The target was a TfoX N-terminal domain-containing protein from Nitrososphaerota, possibly a single domain of it: MPNYHSLKNKVAEIPKVTTKPMFGYQCYSISGKFFVGFSNKNDWQVIIRLPKEEQQIAIKTNGIKPFSHGAKMGWIEVNSTLVTNNSALKWVKKGHEYAKSLAKQ

The starting binder was a nanobody of 117 residues: QVQLVESGGGLVQAGDSLRLSCAASGRTSSVYISGWFRQAPGKERERVASISRDGTSKDYADSVKGRFTISRDNAKRTLYLQMNTLKPEDTAVYYCAALTYNDNMYWGQGTQVTVSS

Let us begin with the site, numbering each chain sequentially, without an antibody scheme. On the target, strand residues M22, K33, F34, R49 and W75 were joined by loop residues F23, K41, S68, H69, G70, K72 and M73. The nanobody met them with all three CDRs and some framework, gathering I33, F37, R47, S50, A97, L99 and M105 around the target's F23.

Every structure and binding effect here was computed, and none was measured. Edits were always made to the nanobody, and each candidate was compared with the reference, the best design up to that point.

## Candidate 1: S52N

S52N ranked better than the starting design. In CDR2, the serine had only grazed the target's H69, whereas asparagine rested against it. The longer side chain probably filled a small gap while staying polar enough for a histidine neighbor. This became the reference.

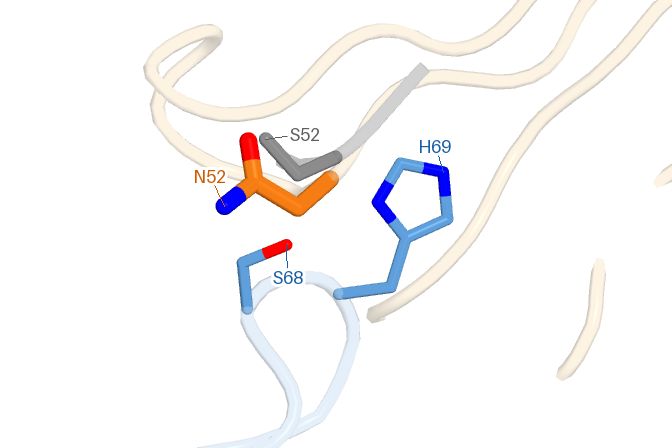
S52N beside the target's S68 and H69, with the old side chain in gray, the new one in orange and target residues in blue. Dashes in these pictures mark polar contacts in a single prediction; the discussion ignores those that don't recur across predictions.

## Candidate 2: D103S

With D103S, the design ranked far worse. This CDR3 aspartate had formed a salt bridge with the target's R49, lain against F34 and hydrogen-bonded to its backbone. The variant could not be placed reliably on the target. Serine is shorter and uncharged, so it presumably could not take over those jobs.

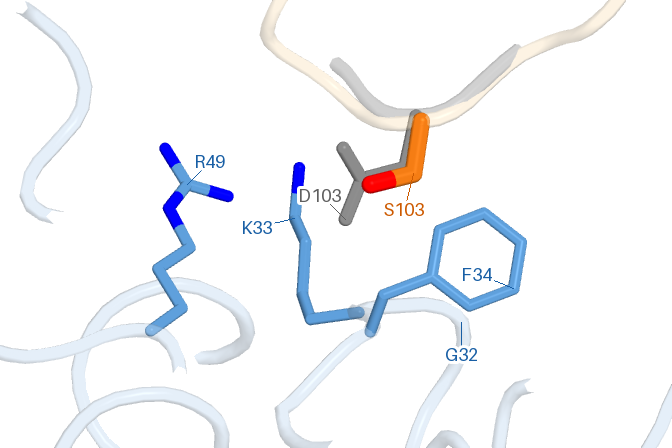
D103S overlaid on the reference pose, with the target's K33, F34 and R49.

## Candidate 3: S34R

S34R ranked far worse and left the binding mode uncertain. The CDR1 serine had sat at the fringe of the target's F23. A faint contact need not mean spare room, and a long, charged arginine may have been too much for that spot.

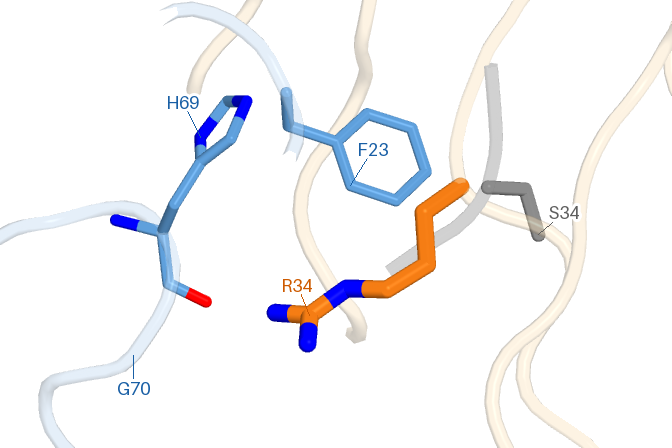
S34R overlaid on the reference pose, near the target's F23, H69 and G70.

## Candidate 4: S57A

The ranking hardly moved with S57A. In CDR2, serine had hydrogen-bonded to the target's S68 and H69; alanine gave up those bonds but still leaned on S68. They apparently added little, perhaps because water can satisfy such groups equally well. The reference kept its serine.

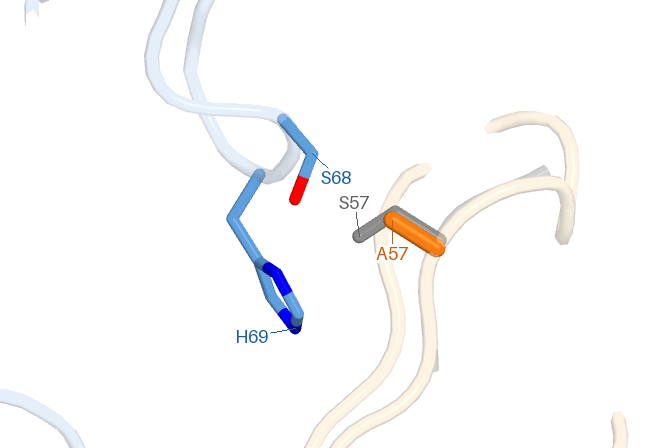
S57A with the target's S68 and H69.

## Candidate 5: I33Y

Next came I33Y, which ranked far worse. The CDR1 isoleucine had nestled against the target's F23 and H69, and with tyrosine no dependable complex emerged. My reading is that this space suited isoleucine's particular shape, which a flat ring could not reproduce.

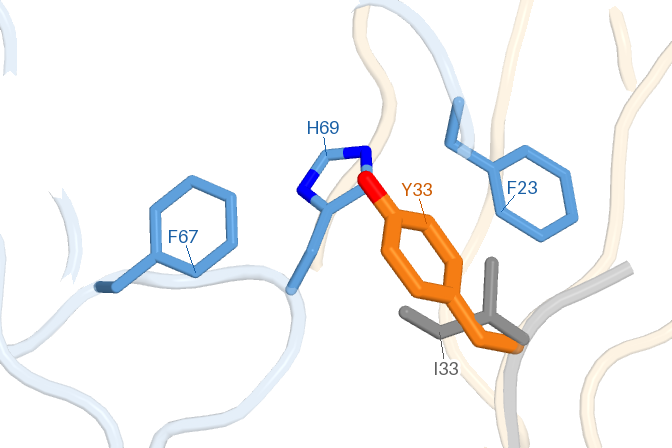
I33Y among the target's F23, F67 and H69.

## Candidate 6: I33T+D54N

I33T+D54N ranked far worse, with no trustworthy pose. Threonine offered less hydrocarbon to the target's F23 and H69, while asparagine removed the charge behind a salt bridge from CDR2 to the target's K72. Either edit could have been responsible.

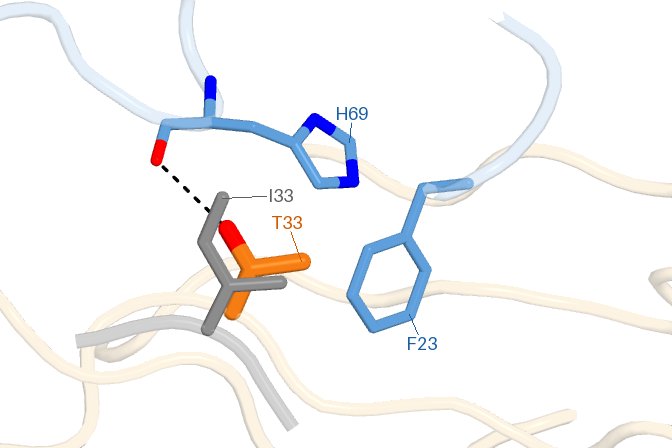
I33T near the target's F23 and H69.

## Candidate 7: I33L+G35T

The pair I33L+G35T ranked far worse, and its placement was unresolved. Leucine kept the size of isoleucine but moved its branch, and threonine added bulk where a CDR1 glycine had just brushed the target's F23. Either might have disturbed the fit around that ring.

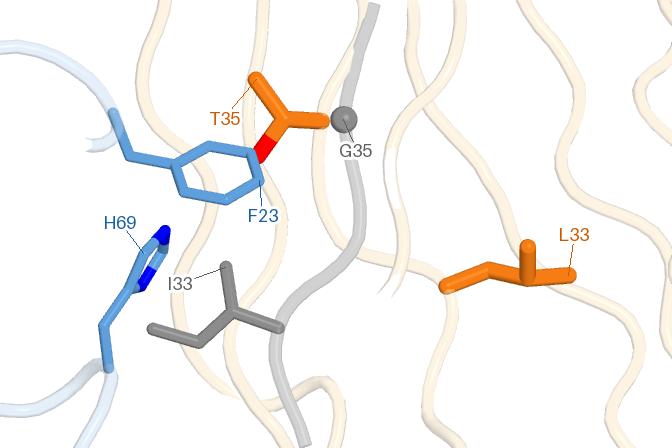
I33L+G35T overlaid on the reference pose, with the target's F23 and H69.

## Candidate 8: D54E+S57A

D54E+S57A ranked better and became the reference. Glutamate kept the salt bridge to the target's K72, and alanine again stayed against S68 without serine's hydrogen bonds. Elsewhere, the nanobody's D62 lost its salt bridge to the target's K41.

Since S57A alone had been neutral, the comparison pointed to D54E, at least alongside alanine. Its extra methylene may have let the charge meet the lysine more comfortably.

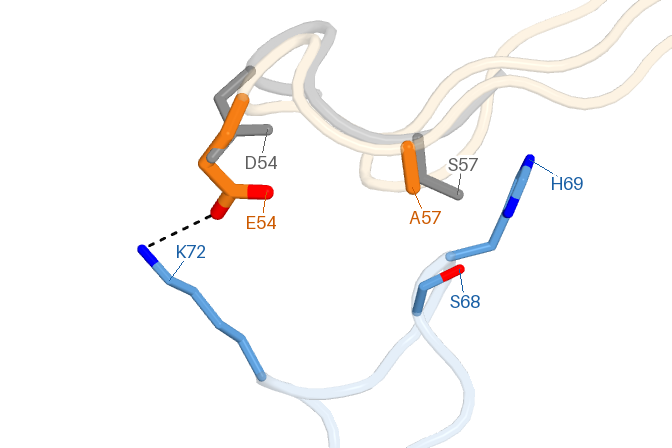
D54E+S57A with the target's S68, H69 and K72.

## Candidate 9: Y101S

Y101S ranked better, so it too was carried forward. Serine preserved the contact that the CDR3 tyrosine had made with the target's M73, and the nanobody's D103 now also lay against the target's K33. The ring was evidently dispensable, and removing it may have let the loop settle closer.

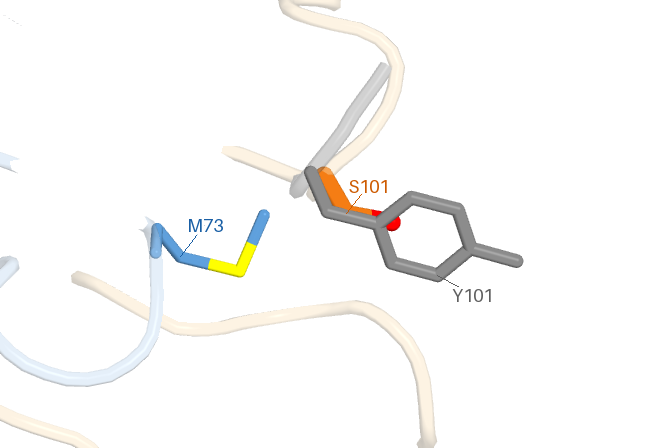
Y101S next to the target's M73.

## Candidate 10: S29Y+T100D

S29Y+T100D ranked about level with the reference and was not kept. Neither position, in CDR1 and CDR3 respectively, held a lasting contact with the target before or after, which probably explained the tolerance. The nanobody's D103 lost its touch on the target's K33 at no evident cost.

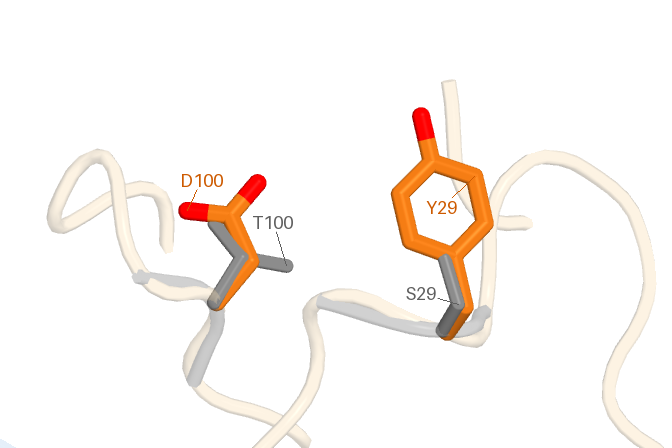
S29Y+T100D, with no target residue close enough to be drawn.

## Candidate 11: Y32W+D103Y

For Y32W+D103Y, the ranking was far worse and the pose unreliable. In the reference, Y32 of CDR1 lay over the target's G70 and M73 and hydrogen-bonded to W75. Tryptophan lacked its hydroxyl, while tyrosine at 103 lacked the charge to pair with the target's R49. Their separate effects were unknown.

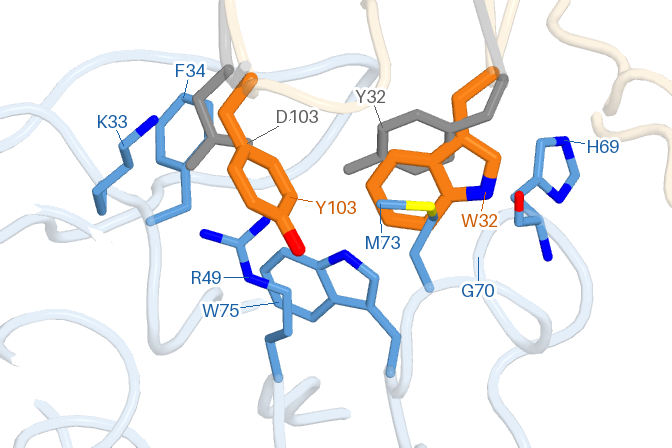
Y32W+D103Y overlaid on the reference pose, with target residues including F34, R49, M73 and W75.

## Candidate 12: I51L+D103P

I51L+D103P also ranked far worse, yielding no convincing complex. I51 in CDR2 had only skimmed the target's H69. Proline at 103 removed the partner for the target's R49 and constrained the CDR3 backbone. That fitted a need for aspartate, although I51L could have contributed.

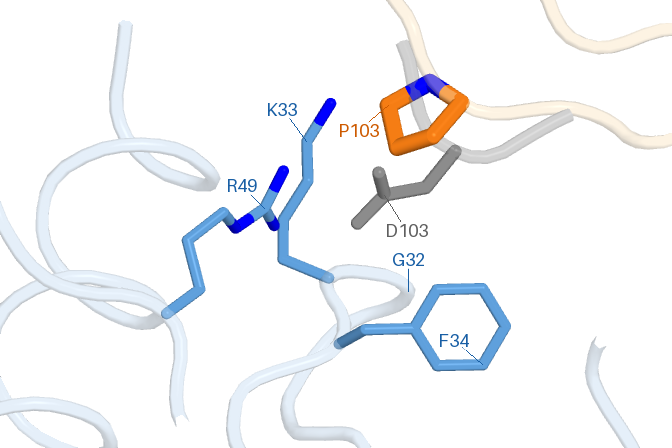
D103P overlaid on the reference pose, with the target's K33, F34 and R49.

## Candidate 13: M105L

M105L left the ranking essentially unchanged. The CDR3 methionine had touched the target's M22 and F23, while leucine reached only F23. A hydrophobic side chain against that ring seemed to be enough here, but the reference retained methionine.

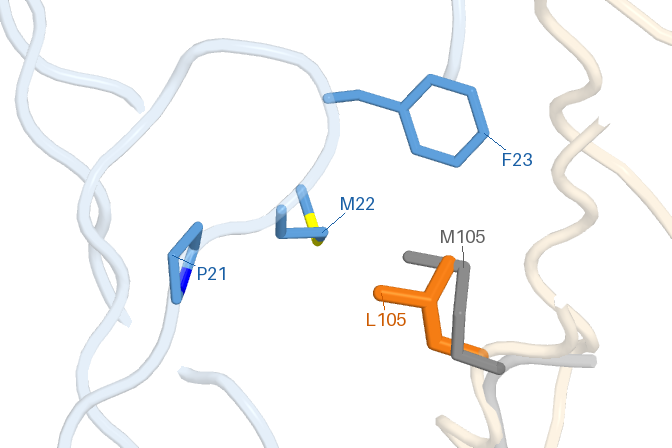
M105L beside the target's P21, M22 and F23.

## Candidate 14: Y32E+L99F

Together, Y32E+L99F ranked far worse. Glutamate still touched the target's M73 but lost tyrosine's contact with G70 and its hydrogen bond to W75. In CDR3, phenylalanine kept leucine's contacts with the target's M22 and F23 and added F34, while the nanobody's S101 came away from M73. Reaching a new neighbor did not rescue the pair, and neither edit could be singled out.

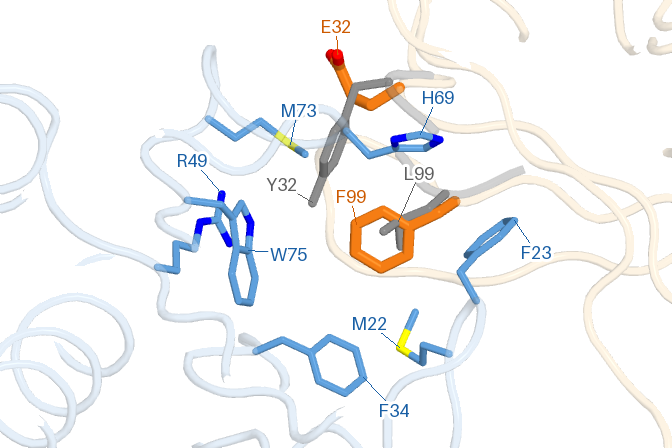
Y32E+L99F with target residues including M22, F23, F34, M73 and W75.

## Candidate 15: Y32R

Y32R, on its own, ranked far worse, and the nanobody had no well-defined position. Arginine can donate hydrogen bonds, but it is flexible and charged. The target's G70, M73 and W75 seemed to favor tyrosine's combination of a flat ring and a hydroxyl, which every replacement tried had lacked.

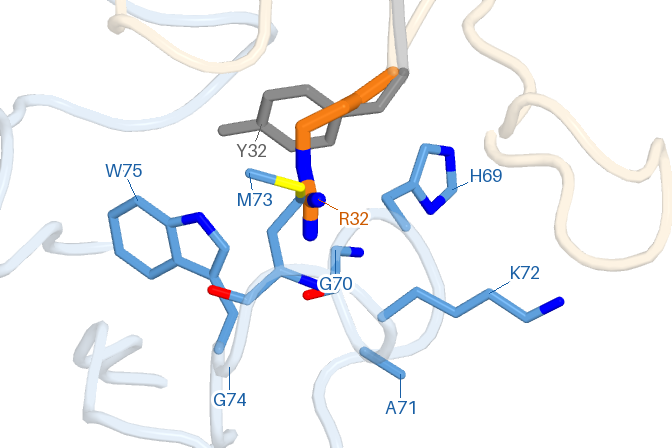
Y32R overlaid on the reference pose, with target residues including G70, M73 and W75.

## Candidate 16: S50Y

S50Y ranked worse. The CDR2 serine had touched the target's F23 and hydrogen-bonded to H69, including through backbone. Tyrosine lay against both residues, and the nanobody's A57 gained contact with H69, but the hydrogen bonds disappeared. Unlike those at position 57, these bonds may have been worth more than added bulk.

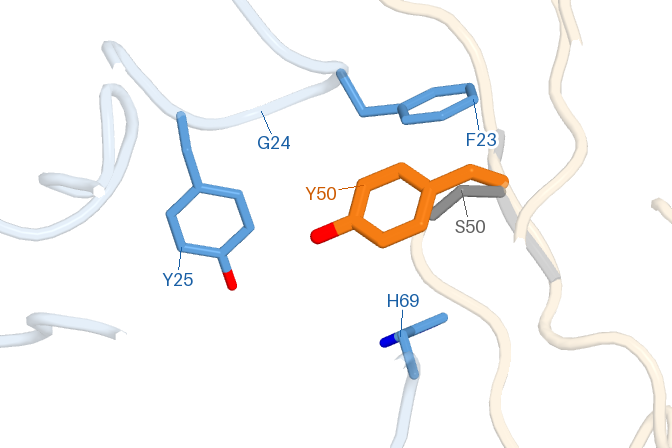
S50Y with the target's F23, G24, Y25 and H69.

## Candidate 17: N52Y+D59W

The combination N52Y+D59W ranked far worse, without a credible pose. In CDR2, N52 had rested on the target's H69 and hydrogen-bonded to the backbone of S68, while D59 had formed a salt bridge with K41. Large aromatics probably suited at least one of these polar sites poorly.

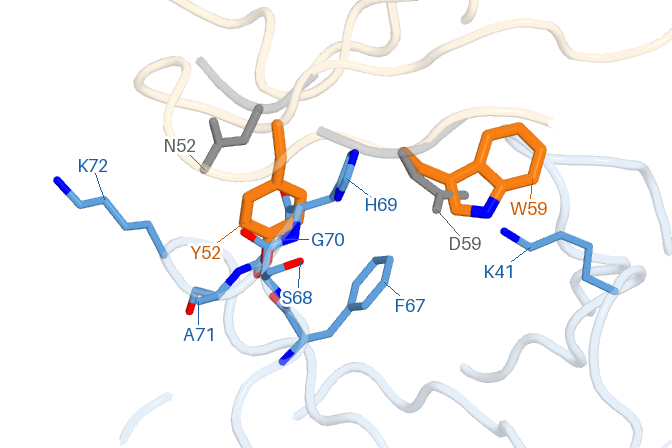
N52Y+D59W overlaid on the reference pose, with target residues including K41, S68 and H69.

## Candidate 18: L99M

L99M ranked far worse. Leucine had bridged the target's M22 and F23; methionine kept M22 but traded F23 for F34, and the nanobody's Y32 lost its hydrogen bond to the target's W75. Phenylalanine here had also reached F34, so longer side chains may have unsettled a fit that suited compact leucine.

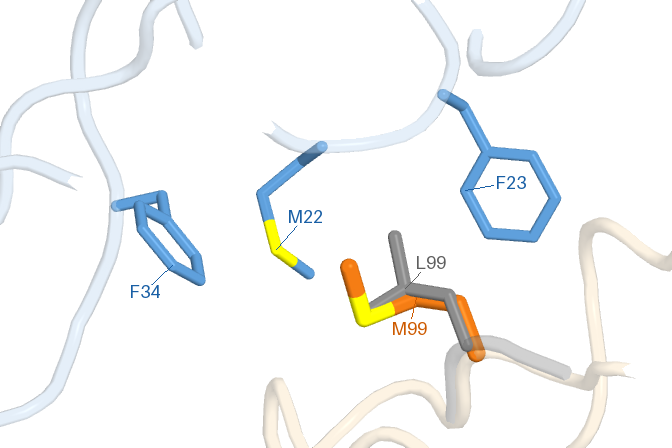
L99M among the target's M22, F23 and F34.

## Candidate 19: I33Q+K58I

I33Q+K58I ranked far worse. Glutamine still contacted the target's F23 and H69, and CDR2 position 58 remained on the margin of H69. The nanobody's A57 gained contact with that histidine, but S50 lost its backbone hydrogen bond to it. A polar amide may have been a poor substitute for isoleucine, though K58I was never tested separately.

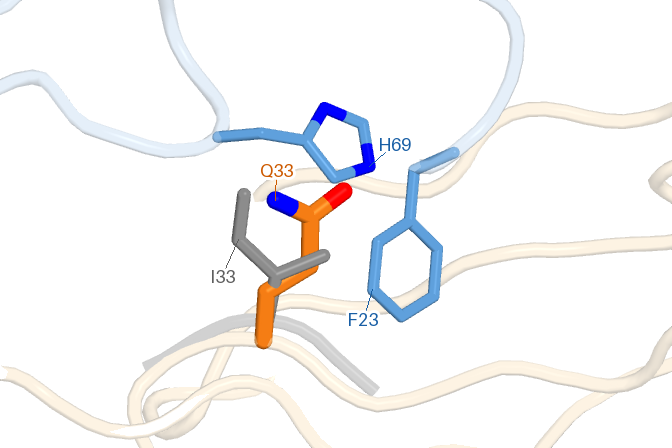
I33Q with the target's F23 and H69.

## The overall best design

Candidate 9 finished on top, carrying S52N+D54E+S57A+Y101S. It ranked far better than the starting design, with moderate confidence in its predicted interface.

Its sequence was: QVQLVESGGGLVQAGDSLRLSCAASGRTSSVYISGWFRQAPGKERERVASINREGTAKDYADSVKGRFTISRDNAKRTLYLQMNTLKPEDTAVYYCAALTSNDNMYWGQGTQVTVSS

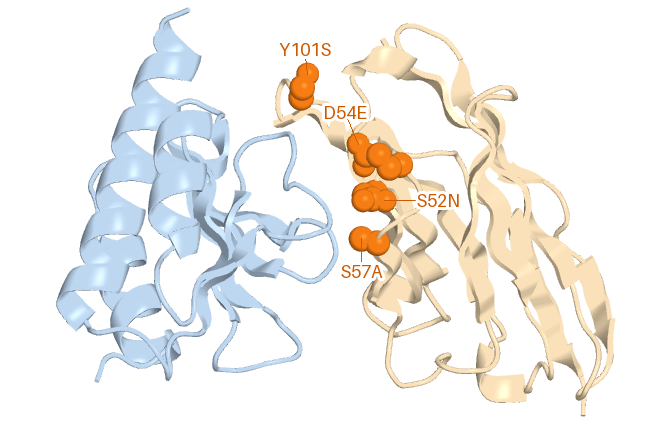
The whole final complex, with the target in pale blue, the nanobody in pale orange and side chains that differ from the start as orange spheres.

So what did this target want? The predictions favored a close, largely hydrophobic fit around its F23, with isoleucine at nanobody position 33, leucine at 99, a small residue at 34, and methionine or leucine at 105. The nanobody's F37, R47 and A97 also lined that ring but were never varied. Tyrosine at 32 suited the target's G70, M73 and W75.

Along the target's S68 and H69, the predictions favored modest polar side chains, serine at nanobody position 50 and asparagine at 52, with either serine or alanine at 57. They favored acids opposite the target's basic residues: D103 for R49, E54 for K72 and, less certainly, D59 for K41. At nanobody position 101, serine was preferred to tyrosine.

The edits to avoid, by these predictions, were those that added bulk at nanobody positions 34 or 50, removed the acid at 103, or replaced Y32, I33 or L99. At 99, even another hydrophobic residue fared poorly, suggesting that shape mattered as much as chemical class.